# Designing a nanobody against a Bacillus DUF3055 protein

The target is a DUF3055 domain-containing protein from Bacillus.

Target sequence: MFDYLYQTTEDTKVHHVGFVTNDFRYDLALIYTNQFFGKTMILCIQSGTSALFDHSDLDDIDMVQSVFKLRTPQEAAEIANFLRYQISNLPFENQY

Starting nanobody, numbered sequentially along its chain: EVQLVESGGGLVQAGGSLRLSCVASGITFPIKYWAWYRQPPGNERDWVATIAFEKPYYADSVKGRFTVSRDNAKNTLYLQMNSLEPEDTATYYCWDITNRIWGQGTLVTVSS

The two are predicted to dock like this:
């Protein structure tokens, strides 16, 4: 038997993006959830990992490199810069 | 309209030091993500160093010998290169990650 800590459902947008850097392909899904206020869930198909990000999390290039198992800090910086323009510092529309 | 101009390249003997500069113009705020790349003769551009905000990162081949730094008041990125070896011979380029703009390059030649 298990006890719920929470159980909820939301309608949200998922932004899919695929790109190539240094001859490697990455496919990301950005989930603009309201469940984790101020953070966007980002899933990477190639690394098989996901994490929650806000702008301050993206400033930590070492963490970005580690989470997505990226080959170099430069690759992580390029991906972090791209992601910074894809996520918001403000709550999303689905808070109702 | 962002432009990057590298300078400070030249001929230097192995074991020597050189400091490169990259000056940005056409910007309103400091560039947050800057990088140095180099292109050895007859080869592709290779990543050298990146500064992300205030934190530097280096390729393994230059770690401990090169230091990247920035001066936001002058909109300038620096690369201090110490203990230079002939394999460091290349054209060095400044890269603005955000605006995806290259400079024109500055040639560094390290003689034996």
């Amino acid at each position: 038997m298990f006890d719920y800590l929470y159980q909820t459902t939301e309608d949200t947008k998922v932004h899919h993006v695929g790109f190539v850097t240094n001859d490697f392909r990455y496919d990301l899904a950005l989930i603009y959830t309201n469940q984790f206020f101020g953070k966007t869930m980002i899933l990477c198909i190639q690394s098989g990992t996901s994490a929650l990000f806000d702008h301050s999390d993206l400033d930590d290039i070492d963490m970005v490199q580690s989470v997505f198992k990226l080959r170099t800090p430069q690759e992580a910086a390029e991906i972090a810069n791209f992601l910074r323009y894809q996520i918001s510092n403000l709550p999303f529309e689905n808070q109702y | 309209e962002v432009q990057l101009v590298e300078s400070g390249g030249g001929l230097v003997q192995a074991g020597g030091s050189l400091r490169l500069s990259c000056v940005a113009s056409g910007i309103t705020f400091p560039i947050k993500y800057w990088a140095w790349y180099r292109q050895p003769p007859g080869n592709e551009r290779d990543w050298v160093a990146t500064i992300a905000f205030e934190k530097p990162y280096y390729a393994d081949s230059v770690k401990g010998r090169f230091t990247v730094s920035r001066d936001n008041a002058k909109n300038t990125l620096y690369l201090q290169m110490n203990s230079l070896e002939p394999e460091d011979t290349a054209t060095y380029y400044c890269w603005d990650i955000t605006n995806r703009i290259w400079g024109q390059g500055t040639l560094v030649t390290v003689s034996s």

Every structure and every change in binding here is a computational prediction, unconfirmed by measurement.

## Where CDR1 and CDR3 meet the target

Does the K32->R/I97->T mutant bind more poorly than the starting nanobody? No, it is predicted to bind far more strongly, and it becomes the baseline. In CDR1, K32 has no steady contact, whereas R32 packs against the target's R84 despite their like charges. In CDR3, I97 rests on the target's A77, E78 and N81, while T97 stays against E78 and hydrogen-bonds to Q74. A small polar residue may suit this polar patch, but either substitution could drive the gain.

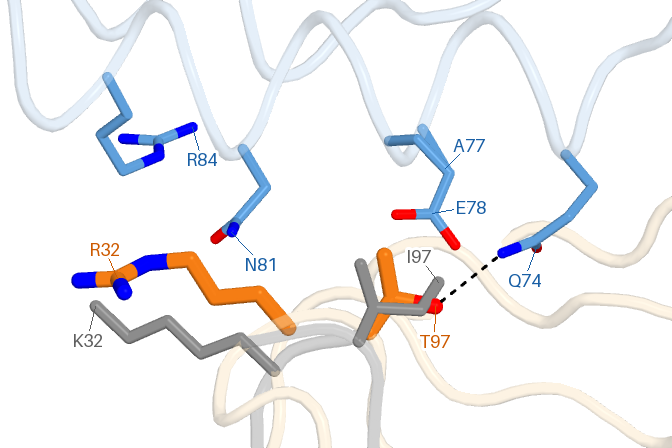
K32->R/I97->T near Q74, E78 and R84, with old side chains gray, new ones orange and target residues blue. In every panel, a dashed line is a polar contact in that particular model; the description keeps to bonds found in a majority of the models.

## The tyrosines and their neighbors

Should Y33->M/Y57->R go into affinity maturation? No, it is expected to undermine binding severely, and the mutant finds no reliable docking position. In CDR1, Y33 packs on the target's I61, A77 and N81 while hydrogen-bonding to R84 and the L58 backbone. In CDR2, Y57 covers the target's I61, D62 and P73 and hydrogen-bonds to D62. Flexible chains probably replace these hydroxyl-bearing rings poorly.

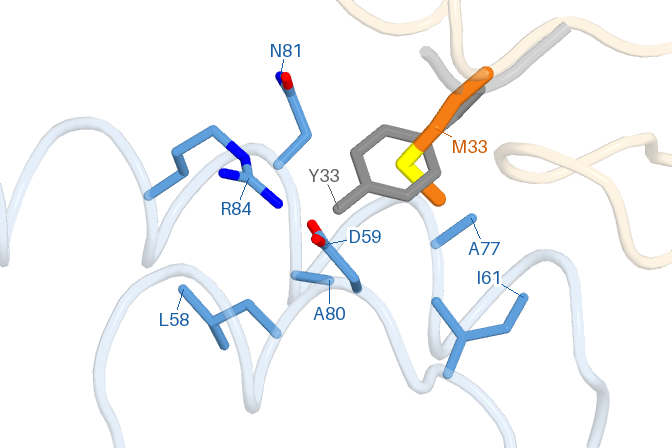
Y33->M laid onto the baseline pose, near target L58, I61 and R84.

Does T50->Q/Y57->A make the nanobody stick better? No, predicted binding is much worse, with no convincing complex. T50, in CDR2, hydrogen-bonds to the target's Q74, and glutamine may be too long to do the same. Alanine also removes the ring over the target's P73.

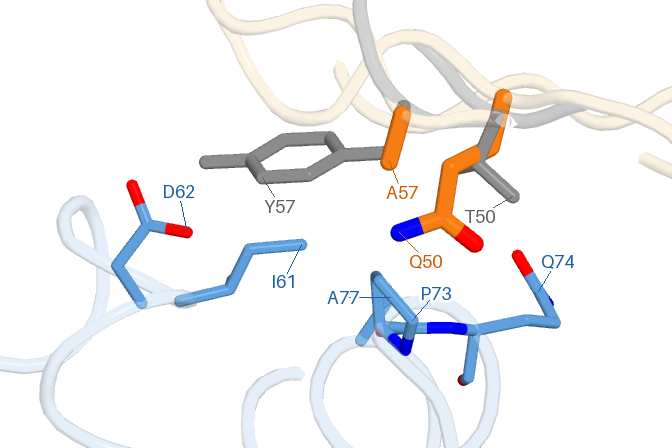
T50->Q/Y57->A laid onto the baseline pose, near target I61, P73 and Q74.

Is Y33->D/T97->H a weaker binder than the baseline? Yes, far weaker in the model, which cannot place it confidently. Aspartate presumably puts charge where Y33 covers the target's nonpolar I61 and A77, and histidine may crowd the spot where T97 meets its Q74.

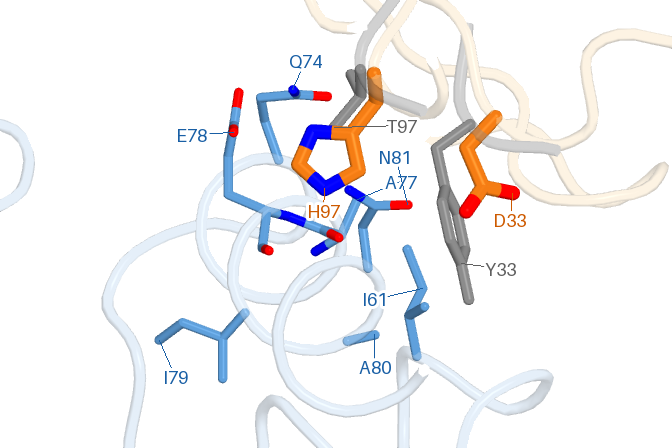
Y33->D/T97->H laid onto the baseline pose, near target I61, Q74 and A77.

Is Y33->P/T50->Y worth carrying forward? No, computed binding falls steeply and the pose is uncertain. Proline cannot supply the hydrogen bonds of Y33, and a large ring may not fit where T50 touches the target's Q74.

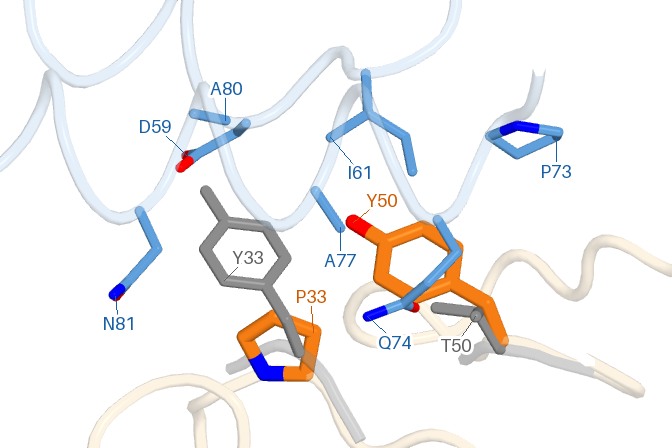
Y33->P/T50->Y laid onto the baseline pose, near target I61, Q74 and A77.

## The contacts with the target's acidic residues

Does Y57->R/R100->Y tighten binding? No, it is predicted to weaken it greatly, leaving no dependable pose. R100, in CDR3, forms a salt bridge with the target's E78, which neutral tyrosine cannot do. R57 could in principle pair with the target's D62, but would give up aromatic packing.

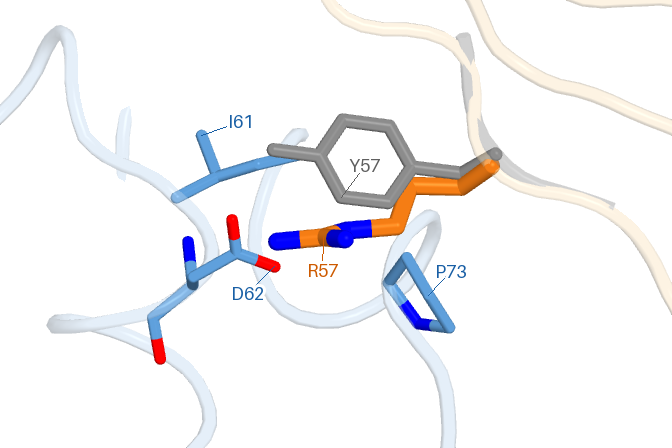
Y57->R laid onto the baseline pose, near target I61, D62 and P73.

Does F53->H/Y57->G bind less well than the baseline? Yes, much less well by prediction. In CDR2, F53 packs on the target's D59, which H53 only grazes. G57 keeps just a faint contact with the target's P73, and the binder's W95 loses its hydrogen bond to E78. Lost packing in CDR2 may loosen the wider interface.

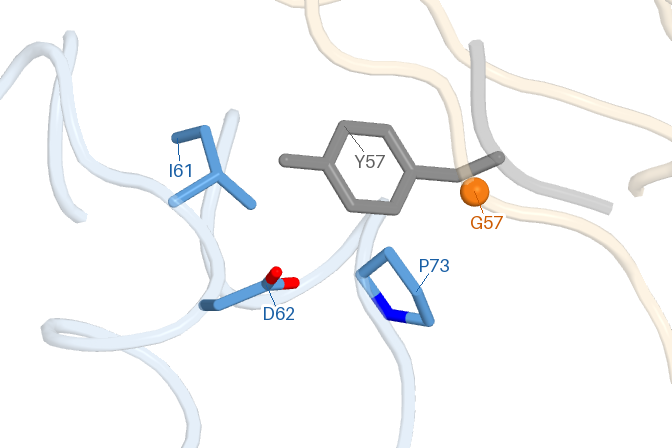
Y57->G beside target I61, D62 and P73.

Does Y33->R/Y57->H belong in the next round? No, it is expected to damage binding badly, and no clear docking emerges. Arginine would bring positive charge to a position that bonds to the target's R84. Histidine keeps a ring but may be too short to reach the target's D62.

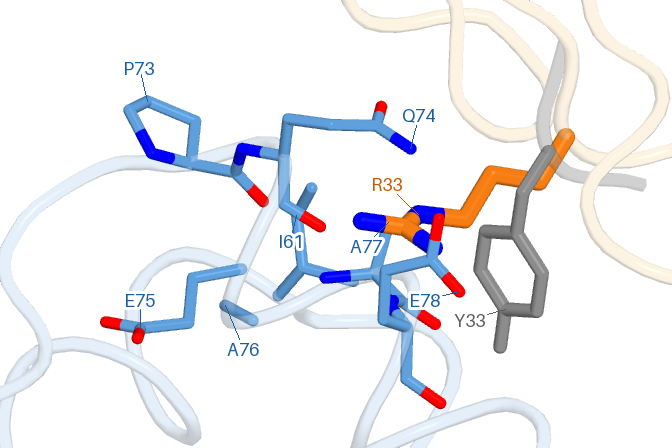
Y33->R laid onto the baseline pose, near target I61, Q74 and A77.

Does Y33->V/R100->G improve the grip? No, modelled binding is worse. V33 merely brushes the target's A77, without the packing and hydrogen bonds of tyrosine, and G100 gives up the salt bridge to its E78. Either loss could explain the decline.

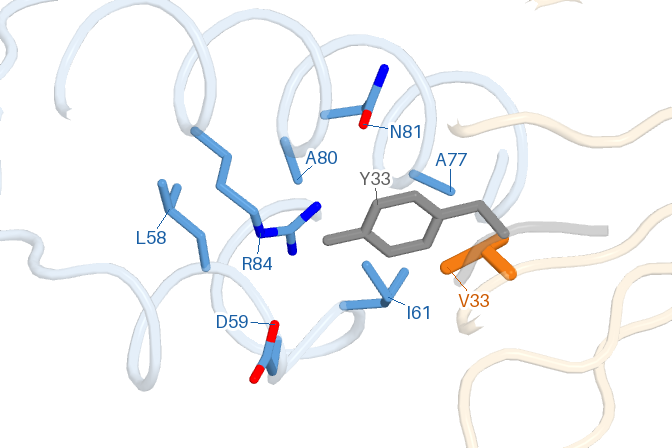
Y33->V near target L58, I61, A77 and R84.

## Across the three CDR loops

Is R32->S/T97->Y a step down from the baseline? Yes, a large predicted one, with no trustworthy pose. Serine is probably too short to lie against the target's R84 as R32 does, and tyrosine may be too bulky beside its Q74 and E78.

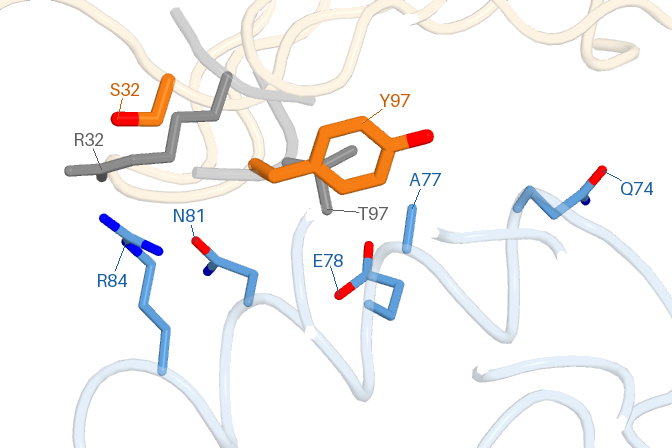
R32->S/T97->Y near target Q74, E78 and R84.

Should T50->Y/F53->N be kept? No, it is computed to hurt binding substantially. Y50 trades the hydrogen bond to the target's Q74 for packing on Q74 and A77 and a bond to E78. N53 hydrogen-bonds to the target's D59 in place of packing on it. These new contacts may displace better ones, since Y33 leaves the target's A77 and Y57 loses its bond to D62.

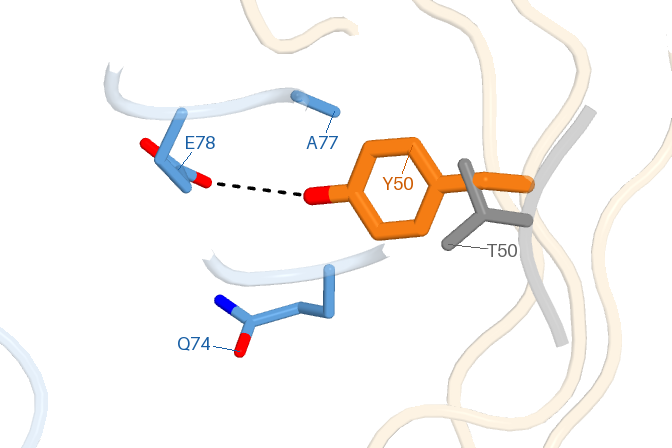
T50->Y beside target Q74, A77 and E78.

Does F29->S/T98->D help the nanobody hold on? Yes, predicted binding improves, and this mutant becomes the baseline. Position 29, in CDR1, has no steady target contact before or after. In CDR3, D98 makes the same backbone hydrogen bond to the target's N81 as T98. These contacts do not explain the gain.

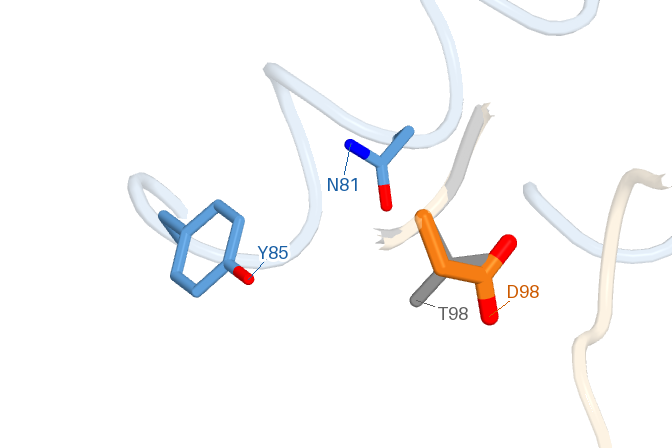
T98->D near target N81 and Y85.

Does Y33->N/Y57->N bind more weakly than this new baseline? Yes, far more weakly in the prediction, with no settled pose. Asparagine can hydrogen-bond, but likely lacks the reach and surface of Y33, which now also packs on the target's A80, and of Y57.

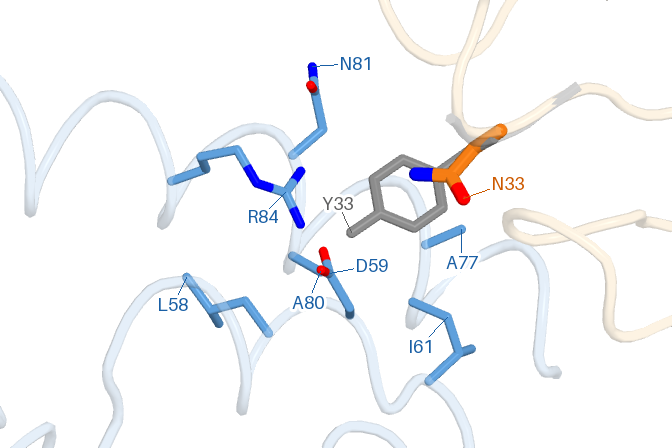
Y33->N near target L58, I61, A80 and R84.

Should E54->D/T97->I advance? No, it is expected to weaken binding sharply. Neither residue at CDR2 position 54 has a steady target contact. I97 packs on the target's E78 and N81 and keeps a backbone bond to N81, but loses the hydrogen bond to Q74, which framework residues Y37 and W47 now bond to. This suggests that threonine's hydroxyl matters, though the substitution is not tested alone.

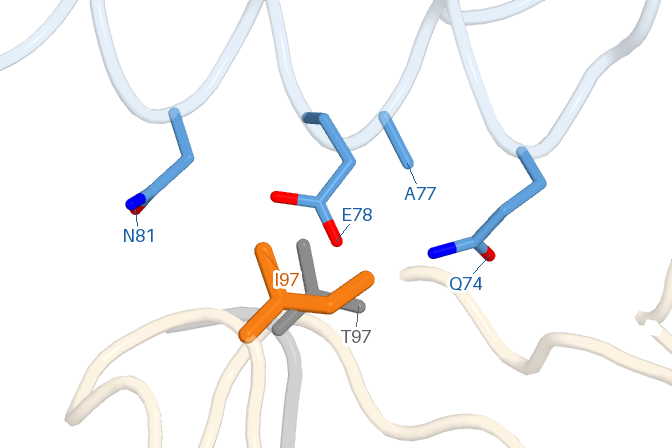
T97->I beside target Q74, E78 and N81.

## The contacts around target I61 and R84

Does R32->K/A52->L make binding stronger? No, the model makes it much weaker. K32 keeps a positive charge near the target's R84 without the packing of arginine. In CDR2, L52 touches the target's I61 as A52 does, but its bulk may disturb the tyrosines: Y33 leaves the target's A80 and Y57 loses its bond to D62.

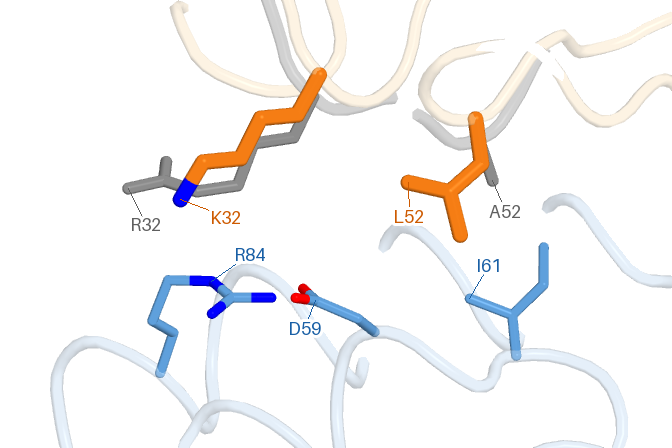
R32->K/A52->L near target D59, I61 and R84.

Is Y33->V/A52->I a poorer binder? Yes, predicted binding drops a long way. Of the contacts Y33 makes, V33 keeps only the target's A77. I52 still packs on the target's I61, but Y57 no longer does. R32 leaves the target's R84 for a salt bridge with D59, which apparently cannot compensate.

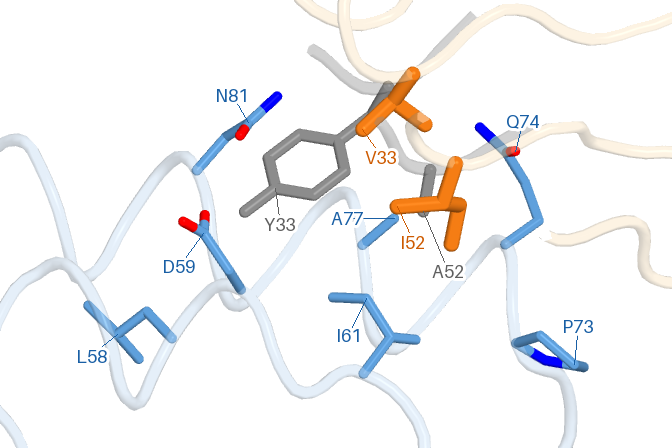
Y33->V/A52->I near target L58, I61 and A77.

Is Y33->A/Y57->N one to take further? No, computed binding suffers heavily and the docking is unreliable. Both rings that cover the target's I61 are gone, and alanine cannot hydrogen-bond through its side chain to L58 or R84.

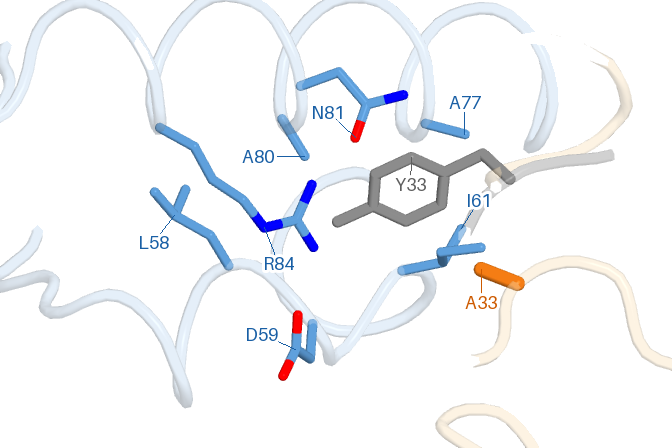
Y33->A near target L58, I61 and R84.

Does R32->K/T97->D give a firmer hold? No, it is predicted to bind far worse. K32 hardly reaches the target's R84. D97 hydrogen-bonds to the target's N81, but loses the bond to Q74 and sits against the negatively charged E78, probably causing repulsion. Y33 also loses its bond to the target's L58.

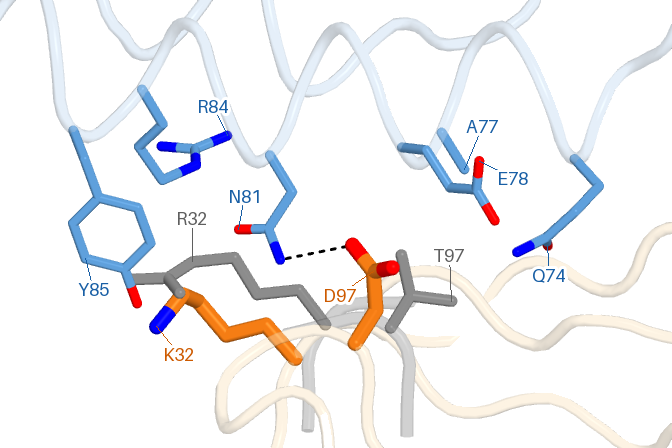
R32->K/T97->D near target Q74, E78, N81 and R84.

## What this target wants

The best design carries F29->S/K32->R/I97->T/T98->D. It is predicted to bind far better than the start, with moderate confidence in its interface.

Final sequence: EVQLVESGGGLVQAGGSLRLSCVASGITSPIRYWAWYRQPPGNERDWVATIAFEKPYYADSVKGRFTVSRDNAKNTLYLQMNSLEPEDTATYYCWDTDNRIWGQGTLVTVSS

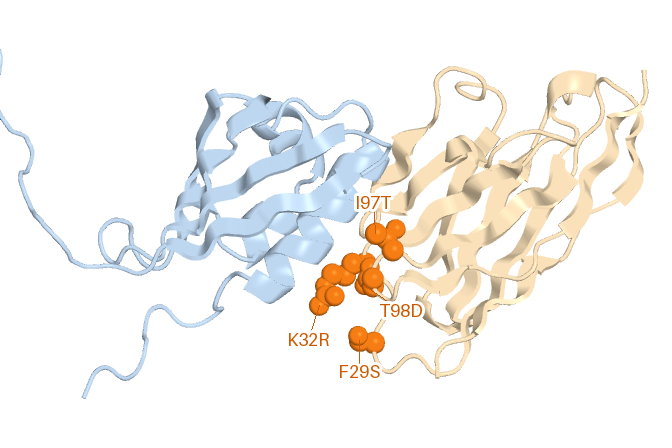
The final complex, with the target pale blue, the binder pale orange and side chains that differ from the start as orange spheres.

The predictions favor tyrosines at binder positions 33 and 57, where rings cover the target's I61 and its surroundings while hydrogen bonds reach L58, R84 and D62. Every mutant replacing either fares worse, although substitutions always come in pairs, so individual contributions remain inferred.

Nearby, they favor small residues: A52 against the target's I61, and T50 and T97 bonding to its Q74. The binder's R32 and F53 pack on the target's R84 and D59, while K55 and R100 form salt bridges with its D62 and E78. Y37, W47 and W95 complete the binder's contact surface from target T72 to E78. S29 and D98 are favored together, for reasons that remain unclear.

The models argue against removing either tyrosine, adding bulk at binder positions 50, 52 or 97, shortening R32, or placing an acid beside the target's E78.